# Designing a nanobody against an FAD-binding FR-type domain

The target is an FAD-binding FR-type domain-containing protein from Cytophagales.

Target sequence: MSRFHKLKIKHIARETPDCVRVTLDVPAELRETFRFTQGQYLTFRRQHNGEELRRSYSLCSSPLDGEWQVAIKKVPDGRFSTLAVENLRAGEELEVMPPAGHFHTALPAANAT

Starting nanobody, numbered sequentially along the chain: QVKLEESGGGSVQTGGSLRLTCAASGRIVKIIDMGWFRQAPGKEREFVSGIRWSGGRTGYADSVKGRFTISRDNAKNTVDLQMNSLKPEDTAIYYCAADIMLEEDGEEYPEAYWGQGTQVTVSS

The predicted pose of the binder on its target:
């Protein structure tokens, strides 16, 4: 049973005016727990105006690079995506569930490259 | 809220057949992939079979290839697992699993789901 862990934002890169790439700092003791393969996603939660918001974003870094990155694009009226693009900063904490996705190994993406 | 409901489990003799069905219901944007895992007593849950919804590509564990067939019904959001030539080693709880695209606030995102499981028992 997976639970949320508090992880610091290591870096935020703005890819476009409406899209950020968030890099998480995964401490050594959690790296086995956060091990992933391509095609998996991270789930985030955050309180916003007295309501819990949960969203999942695909890991967009290679597992071989030892980095945990997700891309978040702001969408119209998207509460979490707007908060992410406009308000998140390096050094802040996010509550993050370990990587999920049932069939990443058995039905890998059919991408050539 | 998304639910996965399994049916079709039961008891059969060695060499028999069973057909499992899993239905996904609730507010679903689309199914990403769906399939089956199993867990025998004292063992870890293991992959049995899956189907990628887009394009219908299938996968099977080596231990069931040639004996089990997965199929889907796009209109009903169901998968079936036809299990033939059953062996005592196939005895386990079979769990439906799915990765499903949801939507809230105009944001689409995947979530992973398990069914409650259905017992399959194959006697000697």
């Amino acid at each position: 049973m997976s639970r949320f862990h508090k992880l610091k934002i290591k870096h935020i890169a703005r890819e476009t005016p409406d899209c950020v790439r968030v890099t998480l700092d995964v401490p050594a003791e959690l790296r086995e727990t956060f091990r992933f393969t391509q095609g998996q996603y991270l789930t985030f939660r955050r309180q916003h105006n007295g309501e819990e918001l949960r969203r999942s974003y695909s890991l967009c870094s290679s597992p071989l690079d030892g980095e945990w990155q997700v891309a978040i694009k702001k969408v119209p009226d998207g509460r979490f995506s707007t908060l992410a693009v406009e308000n998140l900063r390096a050094g802040e904490e996010l509550e993050v569930m370990p990587p999920a996705g049932h069939f990443h190994t058995a039905l890998p993406a059919a991408n050539a490259t | 809220q998304v639910k996965l409901e399994e049916s079709g489990g039961g008891s059969v003799q060695t060499g028999g057949s069973l057909r499992l069905t899993c239905a996904a219901s609730g507010r679903i944007v689309k199914i990403i992939d769906m399939g089956w895992f199993r867990q025998a007593p004292g063992k870890e849950r293991e992959f049995v079979s899956g189907i990628r919804w887009s394009g219908g590509r299938t996968g099977y564990a080596d231990s069931v290839k040639g004996r089990f067939t997965i199929s889907r019904d796009n209109a009903k959001n169901t998968v079936d697992l036809q299990m033939n030539s059953l062996k005592p080693e196939d005895t386990a709880i079979y769990y439906c699993a799915a990765d499903i695209m949801l939507e809230e606030d105009g944001e689409e995102y995947p979530e992973a789901y398990w069914g409650q499981g259905t017992q399959v028992t194959v006697s000697s």

All structures and binding effects here are computed estimates that experiments would need to confirm.

## Mutant 1

**Problem.** Would changing the binder's aspartate 99 to serine and tyrosine 113 to leucine make a stronger or weaker candidate?

**Solution.** Neither; predicted binding seems equivalent. In CDR3, Asp99 hydrogen-bonds to target Tyr41 and His102, and Tyr113 bonds to His102 through its backbone. The replacements lose these bonds, but the pose shifts and binder Arg52 reaches His102, perhaps compensating. The starting sequence remains the working design.

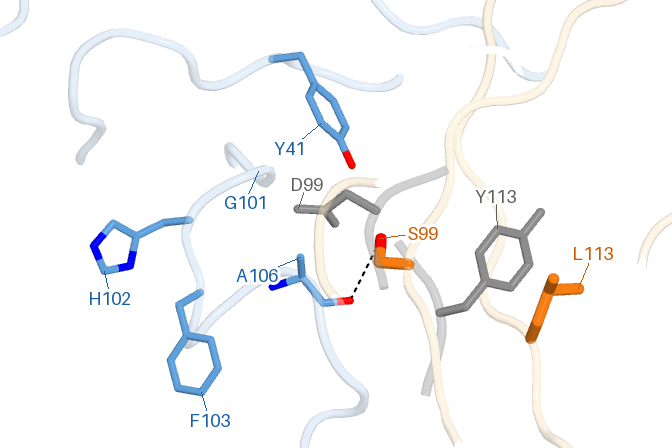
Aspartate 99 to serine and tyrosine 113 to leucine near target Tyr41 and His102, with old side chains gray, new ones orange and target residues blue. The close-ups each come from a single predicted structure, whose polar contacts are dashed; the discussion ignores those that don't recur across predictions.

## Mutant 2

**Problem.** Do aspartate 33 to tyrosine and arginine 52 to aspartate render the binder less effective?

**Solution.** No; it is predicted to be about equally effective. In CDR1, Tyr33 keeps aspartate's contacts with target Phe103 and Leu107 and adds His104. In CDR2, the short Asp52 loses arginine's hydrogen bond to the Leu107 backbone. Gain and loss may cancel, and neither substitution is kept.

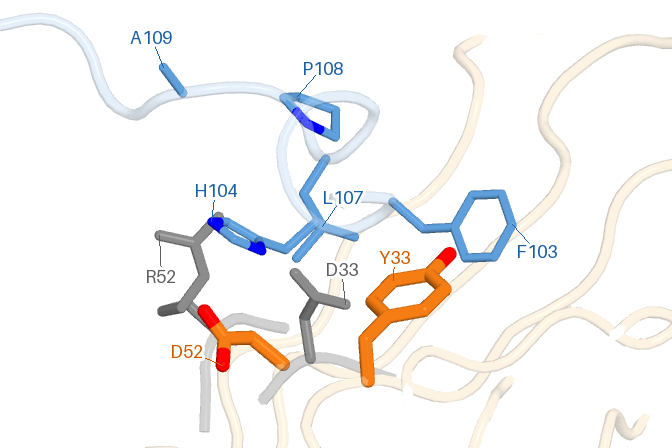
Aspartate 33 to tyrosine and arginine 52 to aspartate near target Phe103, His104 and Leu107.

## Mutant 3

**Problem.** Are tyrosine 109 to alanine and tyrosine 113 to methionine predicted to strengthen or weaken binding?

**Solution.** To weaken it greatly, leaving no reliable pose. In CDR3, Tyr109 rests against target Arg55 and Ser56, a surface alanine is too small to cover. Since mutant 1 tolerates losing Tyr113, position 109 is the likelier cause, though this pair cannot establish that.

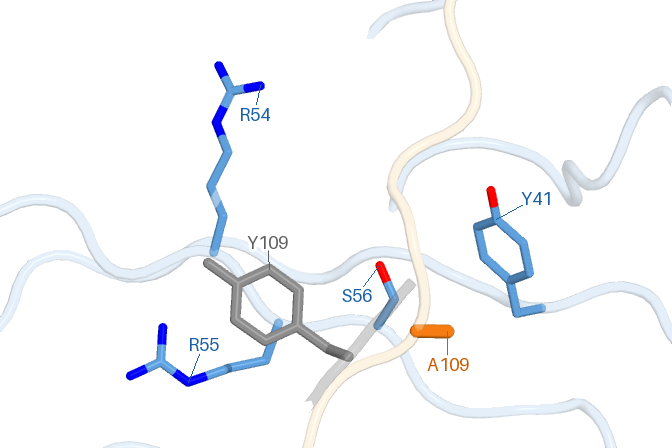
Tyrosine 109 to alanine near target Arg55 and Ser56.

## Mutant 4

**Problem.** Would aspartate 99 to tyrosine make a stronger or weaker candidate?

**Solution.** Weaker, the prediction suggests. Asp99's hydrogen bonds to target Tyr41 and His102 give way to a ring that only grazes Phe103. The pose shifts, and binder Phe37 and Phe47 lose contacts with His102 and Phe103, respectively. In this setting, the ring apparently offers too little in return.

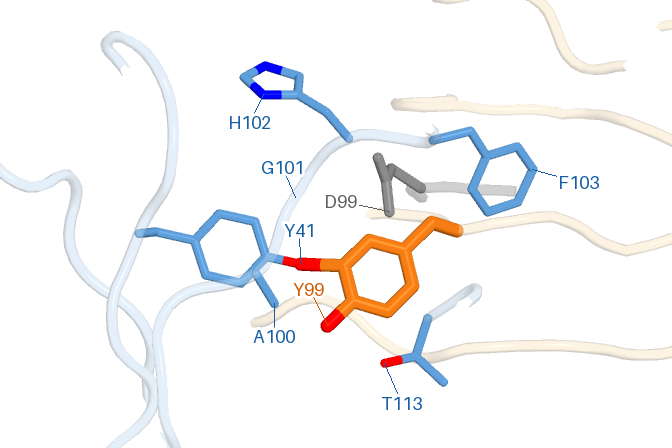
Aspartate 99 to tyrosine near target Tyr41, His102 and Phe103.

## Mutant 5

**Problem.** Do aspartate 105 to arginine and glutamate 107 to tyrosine render the binder less effective?

**Solution.** Yes, far less in the model, which finds no convincing pose. Both CDR3 acids form salt bridges with target Arg55, while Asp105 also pairs with Arg79 and Glu107 hydrogen-bonds to Ser81. Removing two negative charges and adding a positive one probably clashes with this basic patch.

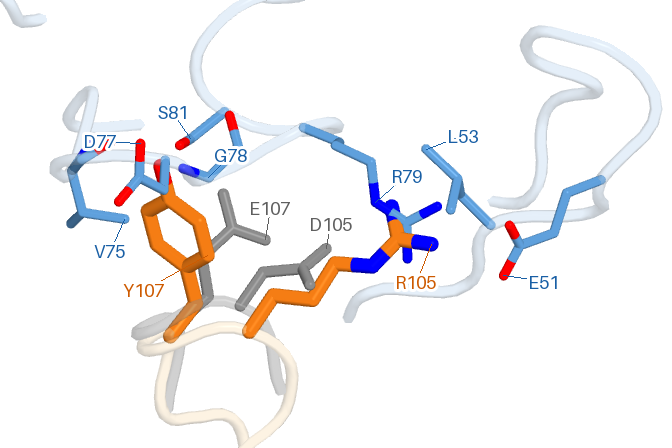
Aspartate 105 to arginine and glutamate 107 to tyrosine, overlaid on the earlier design's pose near target Gly78, Arg79 and Ser81.

## Mutant 6

**Problem.** Is glutamate 104 to proline predicted to strengthen or weaken binding?

**Solution.** To weaken it sharply, with no dependable pose. Despite lying near the like-charged target Glu51, binder Glu104 forms salt bridges with Arg55 and Arg79. Proline removes the charge and constrains the CDR3 backbone, and either could be responsible.

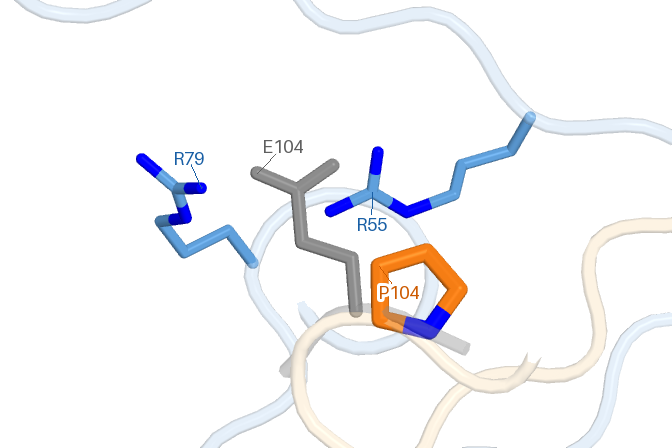
Glutamate 104 to proline near target Arg55 and Arg79.

## Mutant 7

**Problem.** Would glycine 50 to glutamine with aspartate 105 to tyrosine make a stronger or weaker candidate?

**Solution.** Much weaker, by prediction, and its placement is uncertain. Gly50 in CDR2 only brushes target Phe103 and Leu107, where glutamine might crowd the interface. Tyr105 cannot reproduce aspartate's salt bridges. The two effects cannot be separated here.

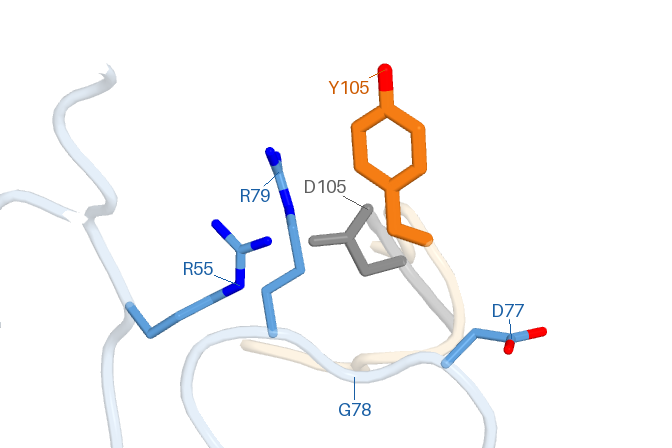
Aspartate 105 to tyrosine near target Arg55 and Arg79.

## Mutant 8

**Problem.** Does aspartate 105 to glycine render the binder less effective?

**Solution.** Yes, it is expected to be less effective. The salt bridges to target Arg55 and Arg79 vanish, leaving faint contact with Asp77 and Gly78. Because glycine adds no bulk, the missing acid is a plausible cause.

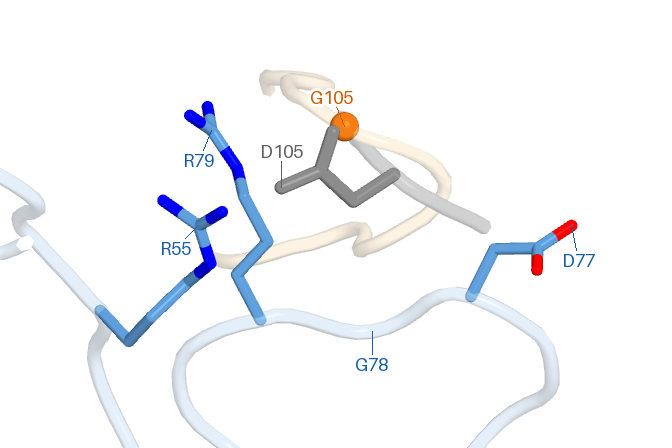
Aspartate 105 to glycine near target Arg55, Asp77, Gly78 and Arg79.

## Mutant 9

**Problem.** Is arginine 57 to lysine predicted to strengthen or weaken binding?

**Solution.** Neither; predicted binding stays about the same. In CDR2, Arg57 hydrogen-bonds to the backbone of target Pro108, whereas lysine simply leans against that residue. Binder Arg52 moves its own bond from Leu107 to Pro108, possibly filling the role. The working design is unchanged.

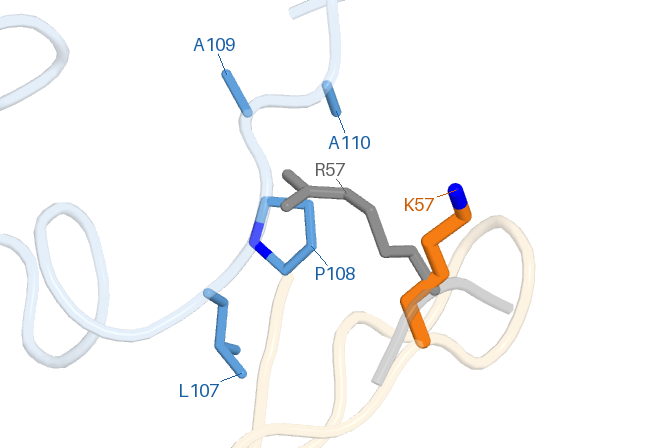
Arginine 57 to lysine near target Leu107 and Pro108.

## Mutant 10

**Problem.** Would glycine 35 to phenylalanine with tyrosine 109 to tryptophan make a stronger or weaker candidate?

**Solution.** Weaker, as modelled. In CDR1, Phe35 presses against target Phe103 and Leu107, where glycine scarcely reaches Phe103. Trp109 keeps tyrosine's contacts and adds a hydrogen bond to the target's Arg54 backbone. However, binder Phe47 loses Phe103 and Arg52 loses Leu107, so the added bulk may displace useful neighbours.

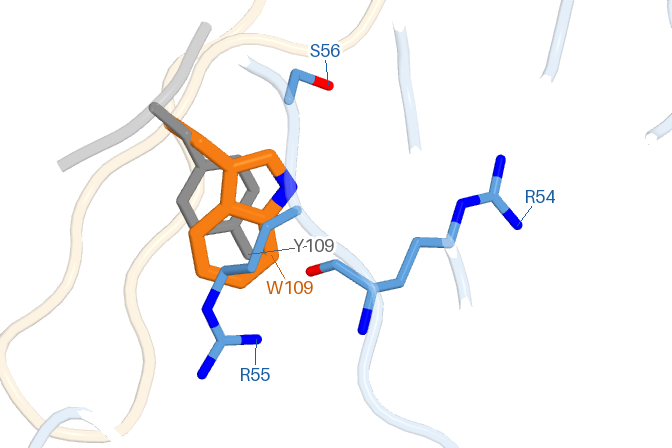
Tyrosine 109 to tryptophan near target Arg54, Arg55 and Ser56.

## Mutant 11

**Problem.** Does aspartate 105 to asparagine render the binder less effective?

**Solution.** Yes, in the prediction, and no trustworthy pose emerges. Asparagine has nearly aspartate's shape but cannot form salt bridges with target Arg55 and Arg79. Together with the glycine result, this suggests that the charge itself matters.

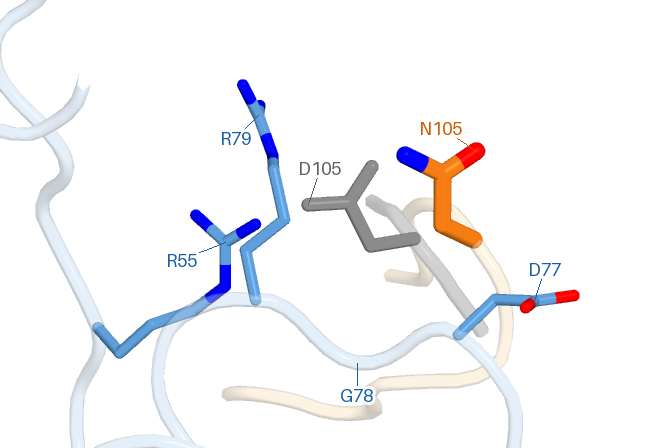
Aspartate 105 to asparagine near target Arg55 and Arg79.

## Mutant 12

**Problem.** Is alanine 112 to glutamate predicted to strengthen or weaken binding?

**Solution.** To strengthen it. In CDR3, Ala112 touches target His102 and bonds through its backbone to Tyr41. Glutamate keeps both contacts, reaches Ala100, and adds hydrogen bonds to the His102 side chain and the Gly101 and His102 backbone. These probably outweigh the contacts lost elsewhere. This mutant becomes the working design.

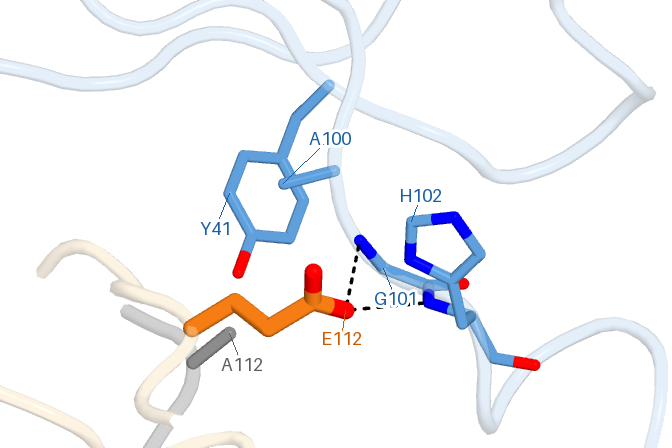
Alanine 112 to glutamate near target Tyr41, Ala100, Gly101 and His102.

## Mutant 13

**Problem.** Would glutamate 108 to proline make a stronger or weaker candidate?

**Solution.** Weaker, according to the model. Neither residue makes lasting contact with the target, so direct contacts do not explain this. Proline may distort CDR3, since nearby binder Pro110 stops packing against target Ser56.

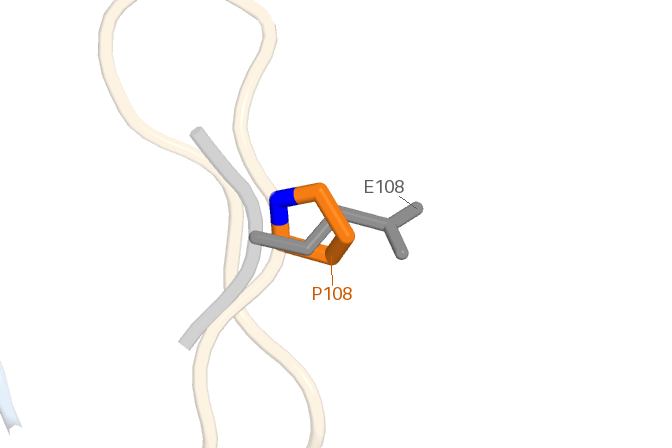
Glutamate 108 to proline, with no target residue close enough to be drawn.

## Mutant 14

**Problem.** Does aspartate 99 to isoleucine render the binder less effective?

**Solution.** Yes, predicted binding is weaker. Isoleucine lies against target Gly101, His102 and Phe103 but gives up aspartate's hydrogen bond to Tyr41. Binder Phe37 and Phe47 again lose contacts, suggesting that the new packing does not repay the disturbance in this design.

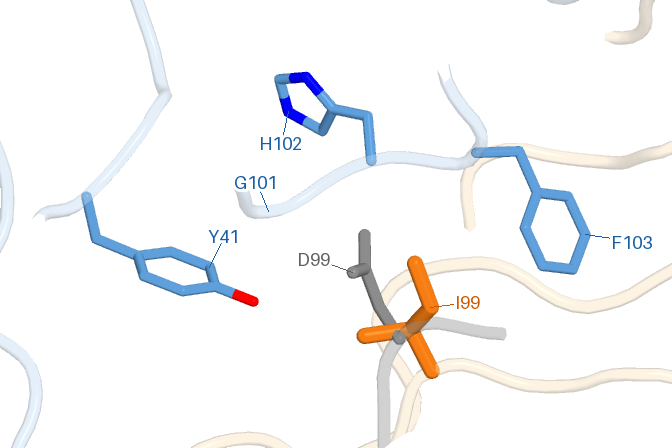
Aspartate 99 to isoleucine near target Tyr41, Gly101, His102 and Phe103.

## Mutant 15

**Problem.** Are glycine 59 to aspartate and proline 110 to isoleucine predicted to strengthen or weaken binding?

**Solution.** To strengthen it. In CDR3, Ile110 preserves proline's packing on target Tyr41 and Ser56 and its backbone bond to Ser56, while also reaching Ala100. Position 59 in CDR2 trades slight contact with target Leu107 for slight contact with Phe103. The pose shifts, bringing binder Met101 onto Tyr41. Fuller nonpolar packing may help, but neither substitution can be credited alone. Both enter the working design.

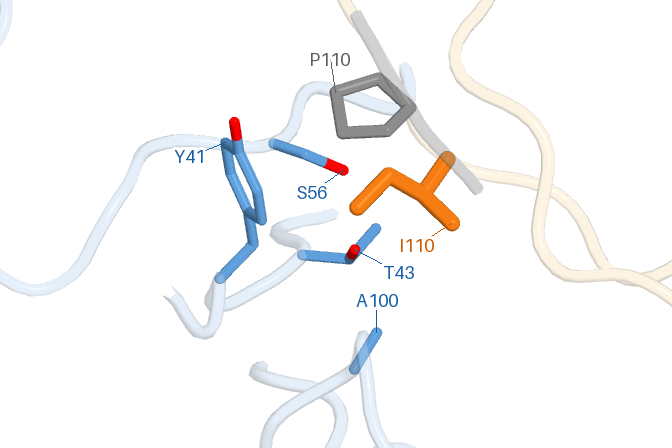
Proline 110 to isoleucine near target Tyr41, Ser56 and Ala100.

## Mutant 16

**Problem.** Would aspartate 99 to tyrosine, made in the current working design, give a stronger or weaker candidate?

**Solution.** Far stronger, by prediction. Asp99 now only skims target Gly101 and His102, whereas tyrosine lies along Ala100, Gly101, His102 and Phe103. Unlike in mutant 4, there are no aspartate hydrogen bonds to sacrifice, and the altered pose seems to accommodate the ring. The substitution is kept.

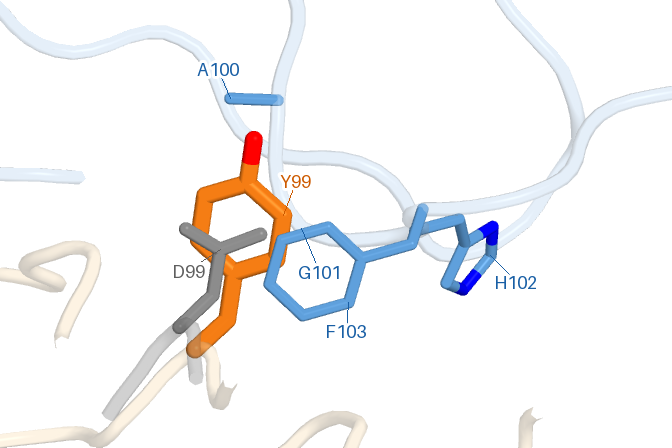
Aspartate 99 to tyrosine near target Ala100, Gly101, His102 and Phe103.

## What this target wants from a binder

Mutant 16 is the best design overall, with a confidently modelled interface and far better predicted binding than the start. It carries glycine 59 to aspartate, aspartate 99 to tyrosine, proline 110 to isoleucine and alanine 112 to glutamate.

Final sequence: QVKLEESGGGSVQTGGSLRLTCAASGRIVKIIDMGWFRQAPGKEREFVSGIRWSGGRTDYADSVKGRFTISRDNAKNTVDLQMNSLKPEDTAIYYCAAYIMLEEDGEEYIEEYWGQGTQVTVSS

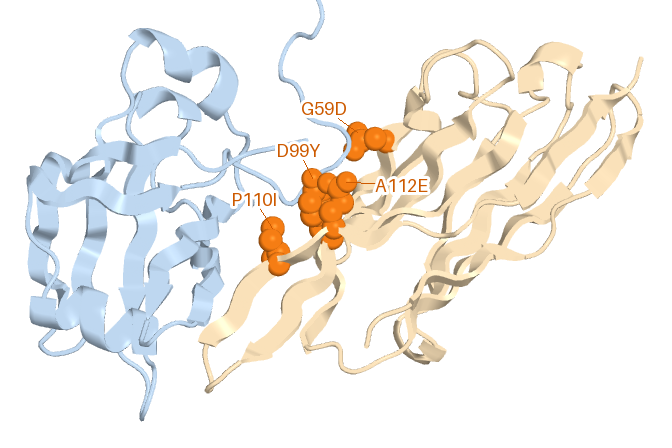
The final complex, with the target pale blue, the binder pale orange and side chains that differ from the start shown as orange spheres.

The predictions favor acidic side chains at binder positions 104, 105 and 107, facing the target's Arg55 and Arg79 patch. The case for charge is clearest at 105. Alongside them, Tyr109 covers target Arg54 and Arg55, and the nonpolar Ile110 covers Tyr41, Ser56 and Ala100.

They also favor close packing on the target loop from Ala100 to His104, with binder Phe37 and Phe47 against Phe103. Tyrosine at 99 suits this loop, but only with the other retained substitutions among the settings tried. Glutamate is favored over alanine at 112, although in the final pose it rests on target Phe103 without its earlier hydrogen bonds.

The predictions argue against neutralizing Asp105, placing proline at 104 or 108, and, less certainly, shrinking Tyr109 or enlarging Gly35 and Gly50. A substitution that is unfavorable in one pose can be worth testing again once the pose changes.